# Fitting a nanobody to a STAS domain

The site on this STAS domain-containing protein from Rubinisphaera poses a mixed chemical problem. Its helices and loops place hydrophobic side chains beside acidic ones and exposed backbone, so a binder must cover the greasy parts without leaving polar groups short of partners.

Target sequence: MSEYTKNFQPFYFSLEPNGKIAVVRFKHPRLSEEDNIEQLGFELMHIVDQLGYNQIILSMKGVEWVTSSILGKLIHLHRHLQRINGELALCELAPGVVDVMETSRLHTYFCILPGVEESIAQFETEK

Starting nanobody: QVQLVESGGGLVQAGGSLRLSCAASRRSRHLYVMAWFRQAPGKEREFVAKINRVLNETTYGDSVKGRFTISRDNAEYLVYLQMDSLKPEDTAVYYCAASTRLRASNSPEDYDYWGQGTQVTVSS

This is the structural model for those sequences.
Amino acid sequence: MSEYTKNFQPFYFSLEPNGKIAVVRFKHPRLSEEDNIEQLGFELMHIVDQLGYNQIILSMKGVEWVTSSILGKLIHLHRHLQRINGELALCELAPGVVDVMETSRLHTYFCILPGVEESIAQFETEK
Amino acid sequence: QVQLVESGGGLVQAGGSLRLSCAASRRSRHLYVMAWFRQAPGKEREFVAKINRVLNETTYGDSVKGRFTISRDNAEYLVYLQMDSLKPEDTAVYYCAASTRLRASNSPEDYDYWGQGTQVTVSS
């Protein structure tokens, strides 16, 4: 665990370094507009801007529901990573979140994989 | 441009086994469902099996359930169809297909990419 990750204690997720890859695990079953959406966005961007990661895996395990405002923060993170030639993967999506991704047409925008181990393998094959 | 290439077809006696492989020529992170279809002369294309790599689910057509097994290589976008207890009625051209939908149905119209097919002939 890097010294940077030990000093960063986000509210919405835990951060697990895996070499050059940051694995993000959300702590709450709902990511909704009742949450501090701006704090979530700030916490996600901190991984890139302050901790210097450009390969991020978002494990959605246990997350049962997301709103459009939360999806907007994920889109923002993805665009930022693209600008710096980084990568974002989402994994372990519950069926309801899968439905939202497809309805919003974000399934062709995001890289969606079954699990953290497969996502790590995907990032390591040619990077 | 994604291209799917099937291999492993051939002639086999009834009761025998074959293993088909399907490889994508270019990796795409959005190939969420891969499937096998087959078409015998004079018949409509029939769903055989599919594997959803996001949900880790497999589905089989009724005529092959219990005899065929679909599987994949985790990092290679390789999909296999193990065909056991083959019957003459399994004779067909077998097609690999892939979909960018997170939930593709058993209908061919849900699939965006298709291979050229491989012939499987099961003799009596």

All structures and outcomes here are computed, and none has been tested by experiment. Numbering runs sequentially along each chain, without an antibody scheme. Every swap is in the nanobody, and each mutant is made from, and compared with, the best design so far.

1. Nanobody Arg29 forms a salt bridge with target Glu87 and rests against Cys111 and Gln122. In CDR3, Arg101 grazes target Glu102 and His107, and Arg103 pairs with target Asp99. What does R29H+R101N+R103K do? Result: It is expected to hurt. No reliable pose emerges, so weakened salt bridges are only a possible cause.

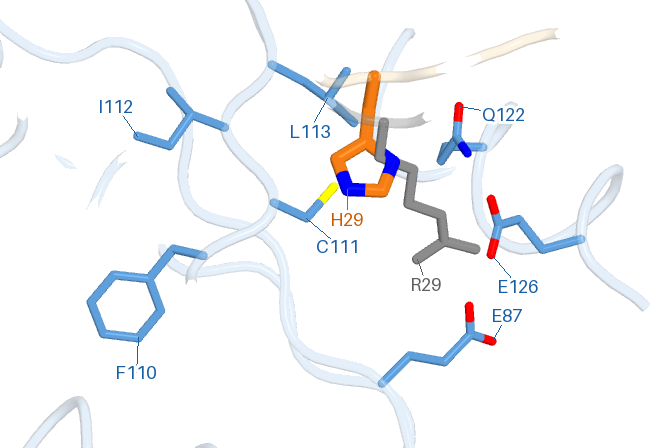
R29H, with the old side chain gray, the new one orange, and target residues including Glu87, Cys111 and Gln122 blue. Throughout, dashed lines are the polar contacts of just the one model drawn; the text follows the consensus of the predictions, so the two can differ.

2. Nanobody Leu55, in CDR2, only brushes target Val98. How does R29Y+L55W+R101L fare, enlarging it while replacing the arginines beside target Glu87 and Glu102? Result: The mutant underperforms in silico. Its placement is uncertain, and lost charge cannot be separated from added bulk.

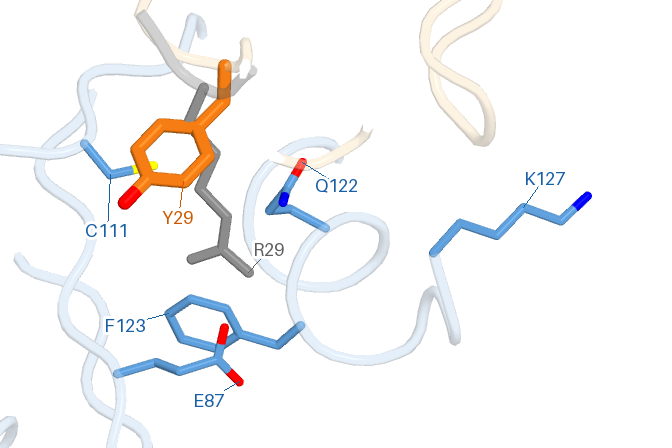
R29Y beside target Glu87, Cys111 and Gln122.

3. What if L55F+R103F puts aromatic rings in place of the light contact with target Val98 and the salt bridge to Asp99? Result: Binding is less likely, by the model. There is no dependable structure to show which ring is at fault.

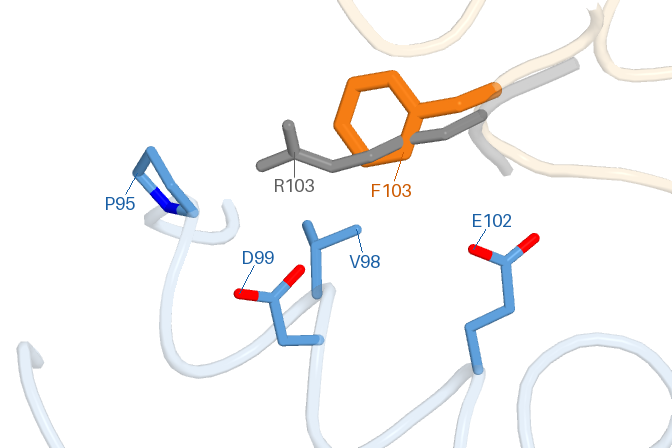
R103F with target Pro95, Val98, Asp99 and Glu102.

4. In CDR2, Arg53 skims target Leu113 and Pro114, and nanobody Asn56 just reaches that proline. What follows from R53I+N56Q? Result: This mutant outperforms the start in silico and is carried forward. Both new side chains settle against target Pro114, while nanobody Arg29 leaves target Gln122. Better coverage of the nonpolar proline ring probably helps, though neither swap is tested alone.

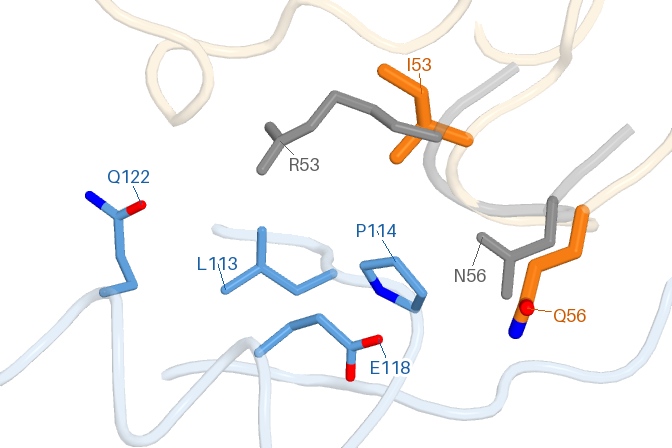
R53I+N56Q with target Leu113, Pro114, Glu118 and Gln122.

5. Arg27, in CDR1, lightly touches target Leu113 and Gln122. Leu102, in CDR3, nestles among target Val98, Glu102 and His107, with a backbone hydrogen bond to the glutamate. How does R27N+L102Y compare? Result: It is far less likely to bind, by the model, and cannot be placed with confidence. Tyrosine may be too large for the leucine's space.

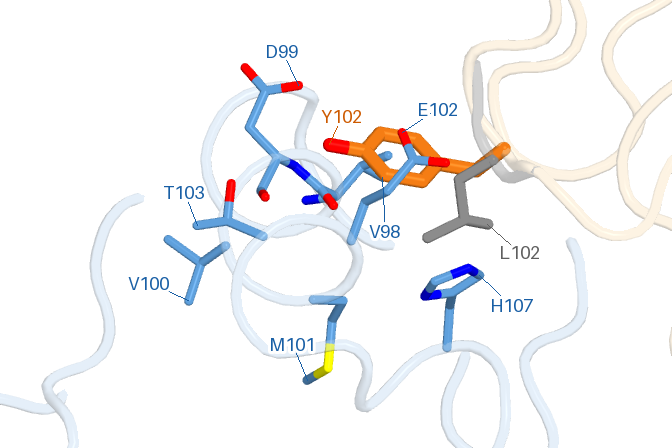
L102Y laid onto the earlier design's pose, near target Val98, Met101, Glu102 and His107.

6. Val54, in CDR2, lies against target Ile112. Nanobody Arg103 now has a backbone hydrogen bond to target Glu102 as well as its Asp99 salt bridge. What comes of V54W+R103H? Result: The pair is expected to hurt greatly. Crowding by tryptophan is plausible, but no trustworthy pose confirms it.

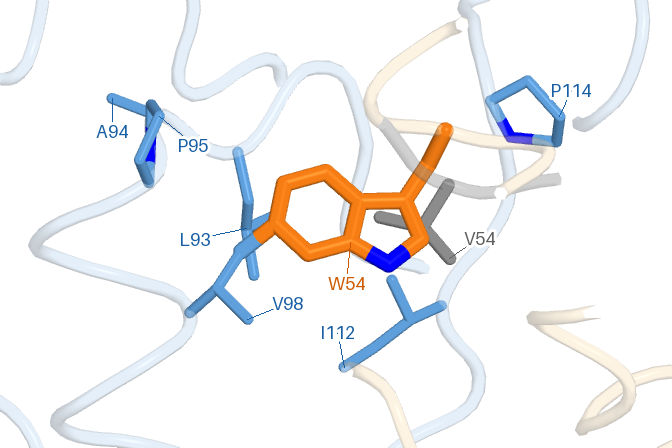
V54W among target Leu93, Val98, Ile112 and Pro114.

7. Nanobody Gln56 covers target Pro114, while nanobody Arg103 holds target Asp99 and Glu102. What is the effect of Q56N+R103L? Result: The mutant underperforms badly in silico. It has no settled pose, so contacts cannot explain the drop.

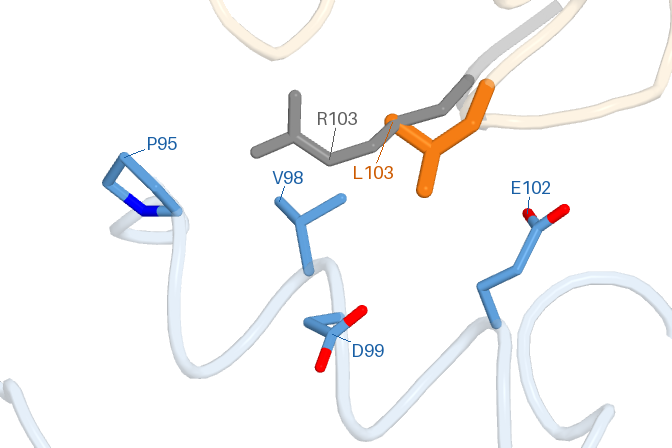
R103L near target Pro95, Val98, Asp99 and Glu102.

8. Asn52, in CDR2, has no lasting target contact, and nanobody Arg101 only grazes target Glu102 and His107. Does N52Q+R101S help or hurt? Result: It is expected to help, and becomes the best design so far. Ser101 hydrogen-bonds to target Glu102, and the new Gln52 brushes target Val98. Framework Tyr77 gains a hydrogen bond to target Gln122, while nanobody Arg103 loses its backbone bond. A short hydroxyl side chain may meet the glutamate better than a long, flexible arginine, although Gln52 could also contribute.

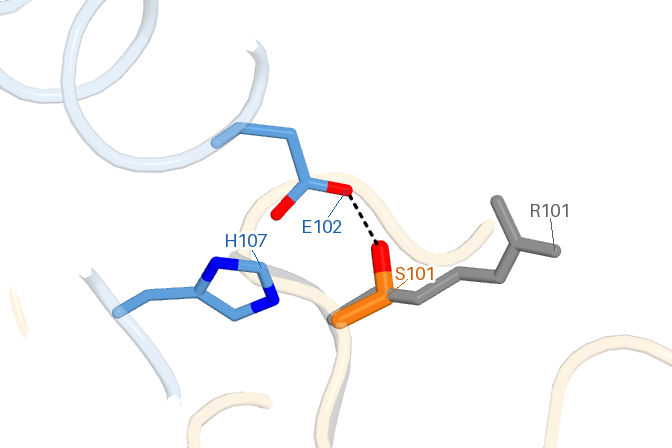
R101S beside target Glu102 and His107.

9. Nanobody Leu55 now sits on target Pro95 and Val98, and nanobody Ser101 bonds to target Glu102. What happens with L55I+S101Y? Result: By the model, binding becomes much less likely. Ile55 scarcely reaches target Val98, and the new Tyr101 leans on the glutamate without a hydrogen bond. Nanobody Leu102 trades target Met101 for Ile112. The missing bond and looser helix packing probably share the blame.

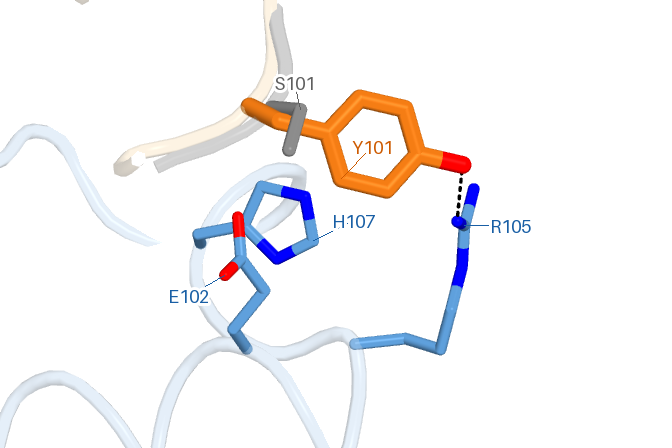
S101Y with target Glu102, Arg105 and His107.

10. Arg26, in CDR1, contacts target Thr125, and nanobody Ile53 covers target Pro114. Nanobody Leu102 fits among target Val98, Met101, Glu102 and His107. How does R26L+I53P+L102E do? Result: It underperforms by a wide margin in silico, with no credible pose. Glutamate would bring negative charge into a partly greasy spot beside another acid, and proline could distort CDR2.

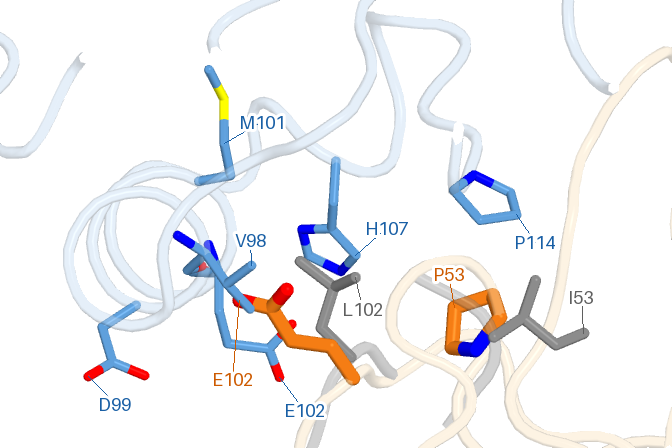
L102E+I53P laid onto the earlier design's pose, with target Val98, Met101, Glu102, His107 and Pro114.

11. Tyr32, in CDR1, hydrogen-bonds to the target backbone at His107 and Phe110 and presses against His107 and Ile112. What if R26N+Y32Q+S101T replaces it, along with the partners of target Thr125 and Glu102? Result: The swaps are expected to hurt severely, and the arrangement is unresolved. Threonine retains a hydroxyl, so the lost tyrosine is perhaps the stronger suspect.

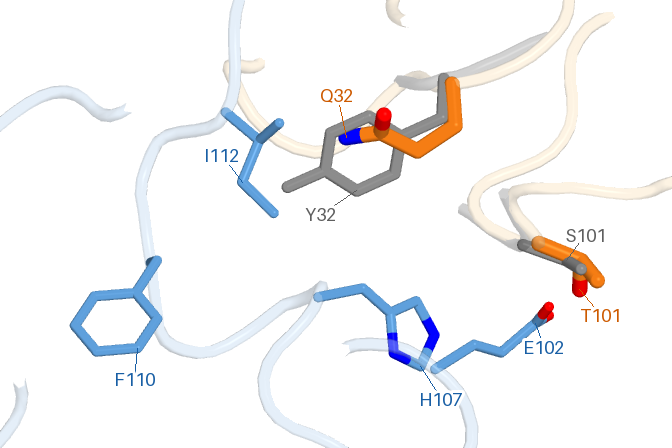
Y32Q+S101T with target Glu102, His107, Phe110 and Ile112.

12. His30, in CDR1, rests on target Thr108 and hydrogen-bonds to the backbone there and at Phe110. Nanobody Leu55 covers target Pro95 and Val98. Where does H30S+L55W lead? Result: The model rates it far less likely to bind and finds no firm placement. Serine may fall short of the backbone, or tryptophan may fit poorly against the helix.

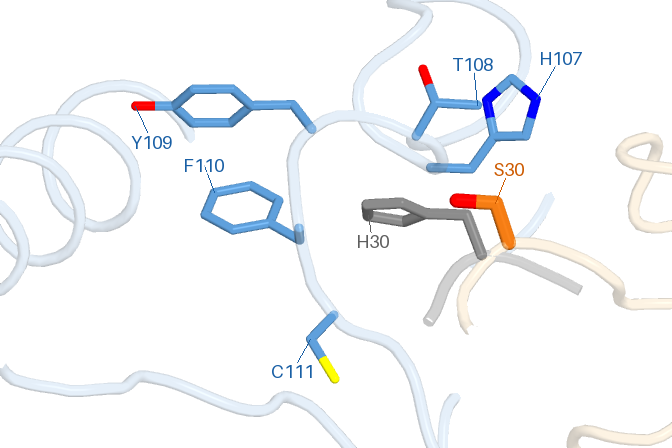
H30S beside target residues His107 through Cys111.

13. Nanobody Gln56 still covers target Pro114, and nanobody Arg103 pairs with target Asp99. What does Q56N+R103L do in the present design? Result: It is about level in silico and is not kept. Asn56 has no steady partner, while Leu103 lies against target Glu102, perhaps offsetting the losses. The contrast with mutant 7 suggests that N52Q+R101S makes these swaps tolerable.

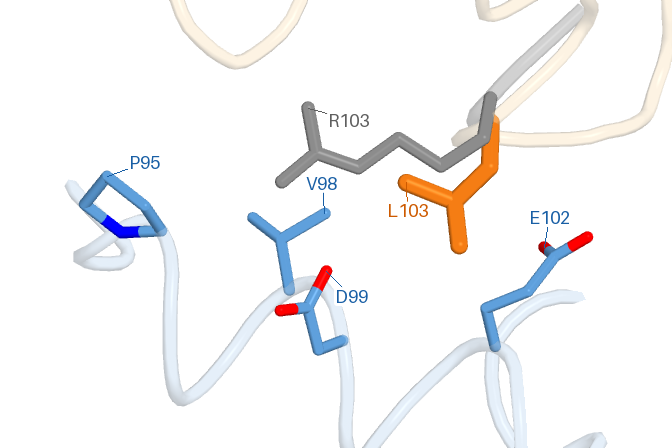
R103L with target Pro95, Val98, Asp99 and Glu102.

14. Nanobody Arg26 and Ile53 meet target Thr125 and Pro114 respectively, and nanobody Tyr32 grips the target backbone. How does R26H+Y32V+I53N compare? Result: In silico it underperforms heavily, and its pose is unreliable. Valine cannot supply tyrosine's side-chain hydrogen bonds, and asparagine is less suited to a nonpolar ring, so either could matter.

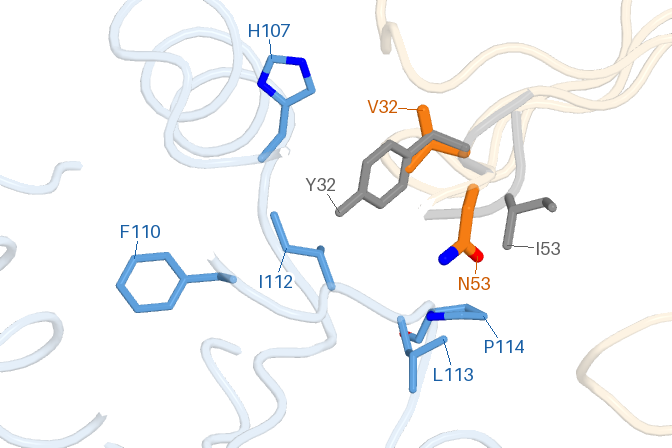
Y32V+I53N laid onto the earlier design's pose, near target His107, Phe110, Ile112 and Pro114.

15. What about Y32S+I53E, which offers a small hydroxyl side chain where tyrosine bonds to the target backbone, and an acid where isoleucine covers target Pro114? Result: This is expected to hurt greatly. No clear pose is found, but serine probably lacks the reach, and burying glutamate would be costly.

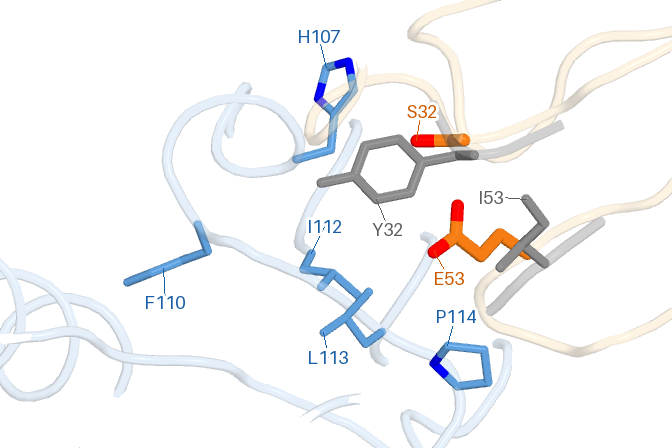
Y32S+I53E with target His107, Phe110, Ile112 and Pro114.

16. I53V+L102T shortens the side chains that cover target Pro114 and the patch around Met101. What is the outcome? Result: The mutant is less likely to bind, by the model. Val53 only skims the proline. Thr102 keeps target Val98 and Glu102, even adding a hydrogen bond to the latter, but loses Met101 and His107. Nanobody Tyr32 also loses its bond to target Phe110. The extra hydrogen bond apparently cannot repay the lost packing.

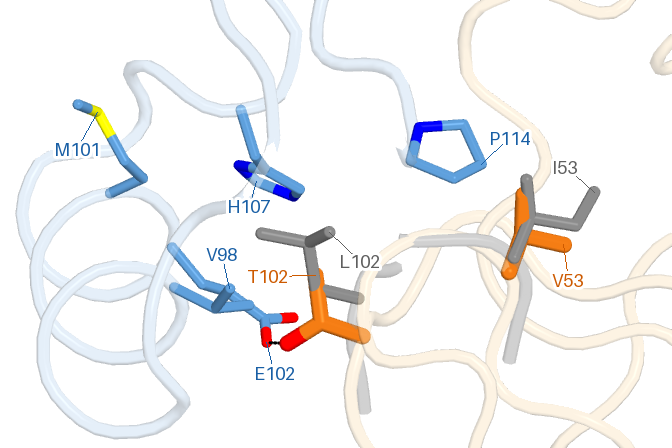
L102T+I53V with target Val98, Met101, Glu102, His107 and Pro114.

17. Nanobody Arg29 now forms salt bridges with target Glu87 and Glu126. Nanobody Val54 touches target Ile112, and nanobody Arg103 pairs with target Asp99. What does R29L+V54I+R103L bring? Result: It outperforms the best design so far in silico and is kept. Leu29 lies against target Cys111 and Gln122, the new Ile54 spans target Ile112, Leu113 and Pro114, and the new Leu103 rests on target Glu102. Nanobody Tyr32 and Tyr77 lose their bonds to target Phe110 and Gln122 respectively. Broader nonpolar contact seems to outweigh these bonds and the salt bridges, though no single swap can take the credit.

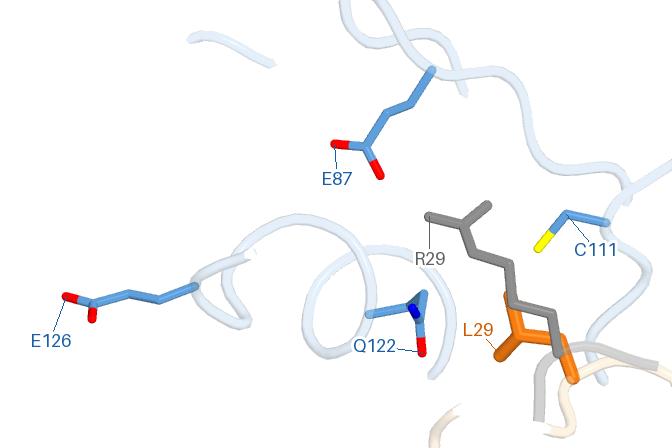
R29L beside target Glu87, Cys111, Gln122 and Glu126.

Mutant 17 is the best overall, carrying R29L+N52Q+R53I+V54I+N56Q+R101S+R103L. By the model it is far more likely to bind than the start, although confidence in its predicted interface is only moderate.

Final nanobody: QVQLVESGGGLVQAGGSLRLSCAASRRSLHLYVMAWFRQAPGKEREFVAKIQIILQETTYGDSVKGRFTISRDNAEYLVYLQMDSLKPEDTAVYYCAASTSLLASNSPEDYDYWGQGTQVTVSS

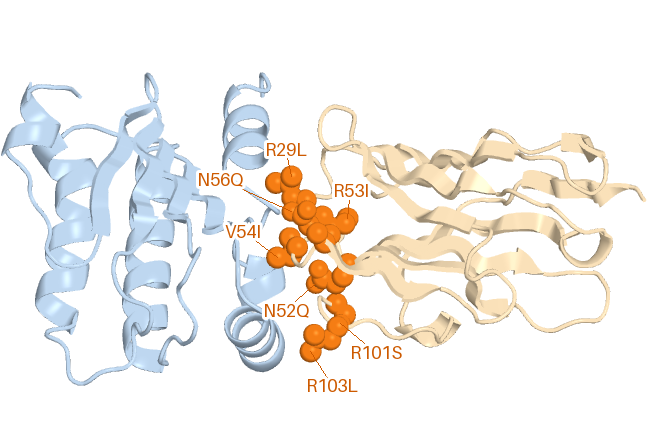
The whole final complex, with the target pale blue, the nanobody pale orange, and side chains that differ from the start as orange spheres.

The predictions favor aliphatic packing around a few well-placed hydrogen bonds. On the nanobody, that means Leu102 against target Val98, Met101, Glu102 and His107, leucine at 55 over target Pro95 and Val98, and isoleucine at 54 along target Ile112 to Pro114. Leucines at 29 and 103 can replace salt-bridging arginines in this setting, and nanobody Ile53 and Gln56 are favored as a pair, though neither is among the final design's main contacts. For polar contacts, the predictions favor keeping nanobody His30 and Tyr32 on the target backbone and a small serine at 101 beside target Glu102. Framework Asn74 adds a hydrogen bond to target Glu118, as does the backbone of nanobody Thr100 to target His107.

The warnings all come from combined swaps, so each is tentative. The predictions argue against shrinking nanobody positions 30 or 32, placing aromatic rings at 54, 55, 101 or 102, and putting polar or charged side chains at 53 or 102.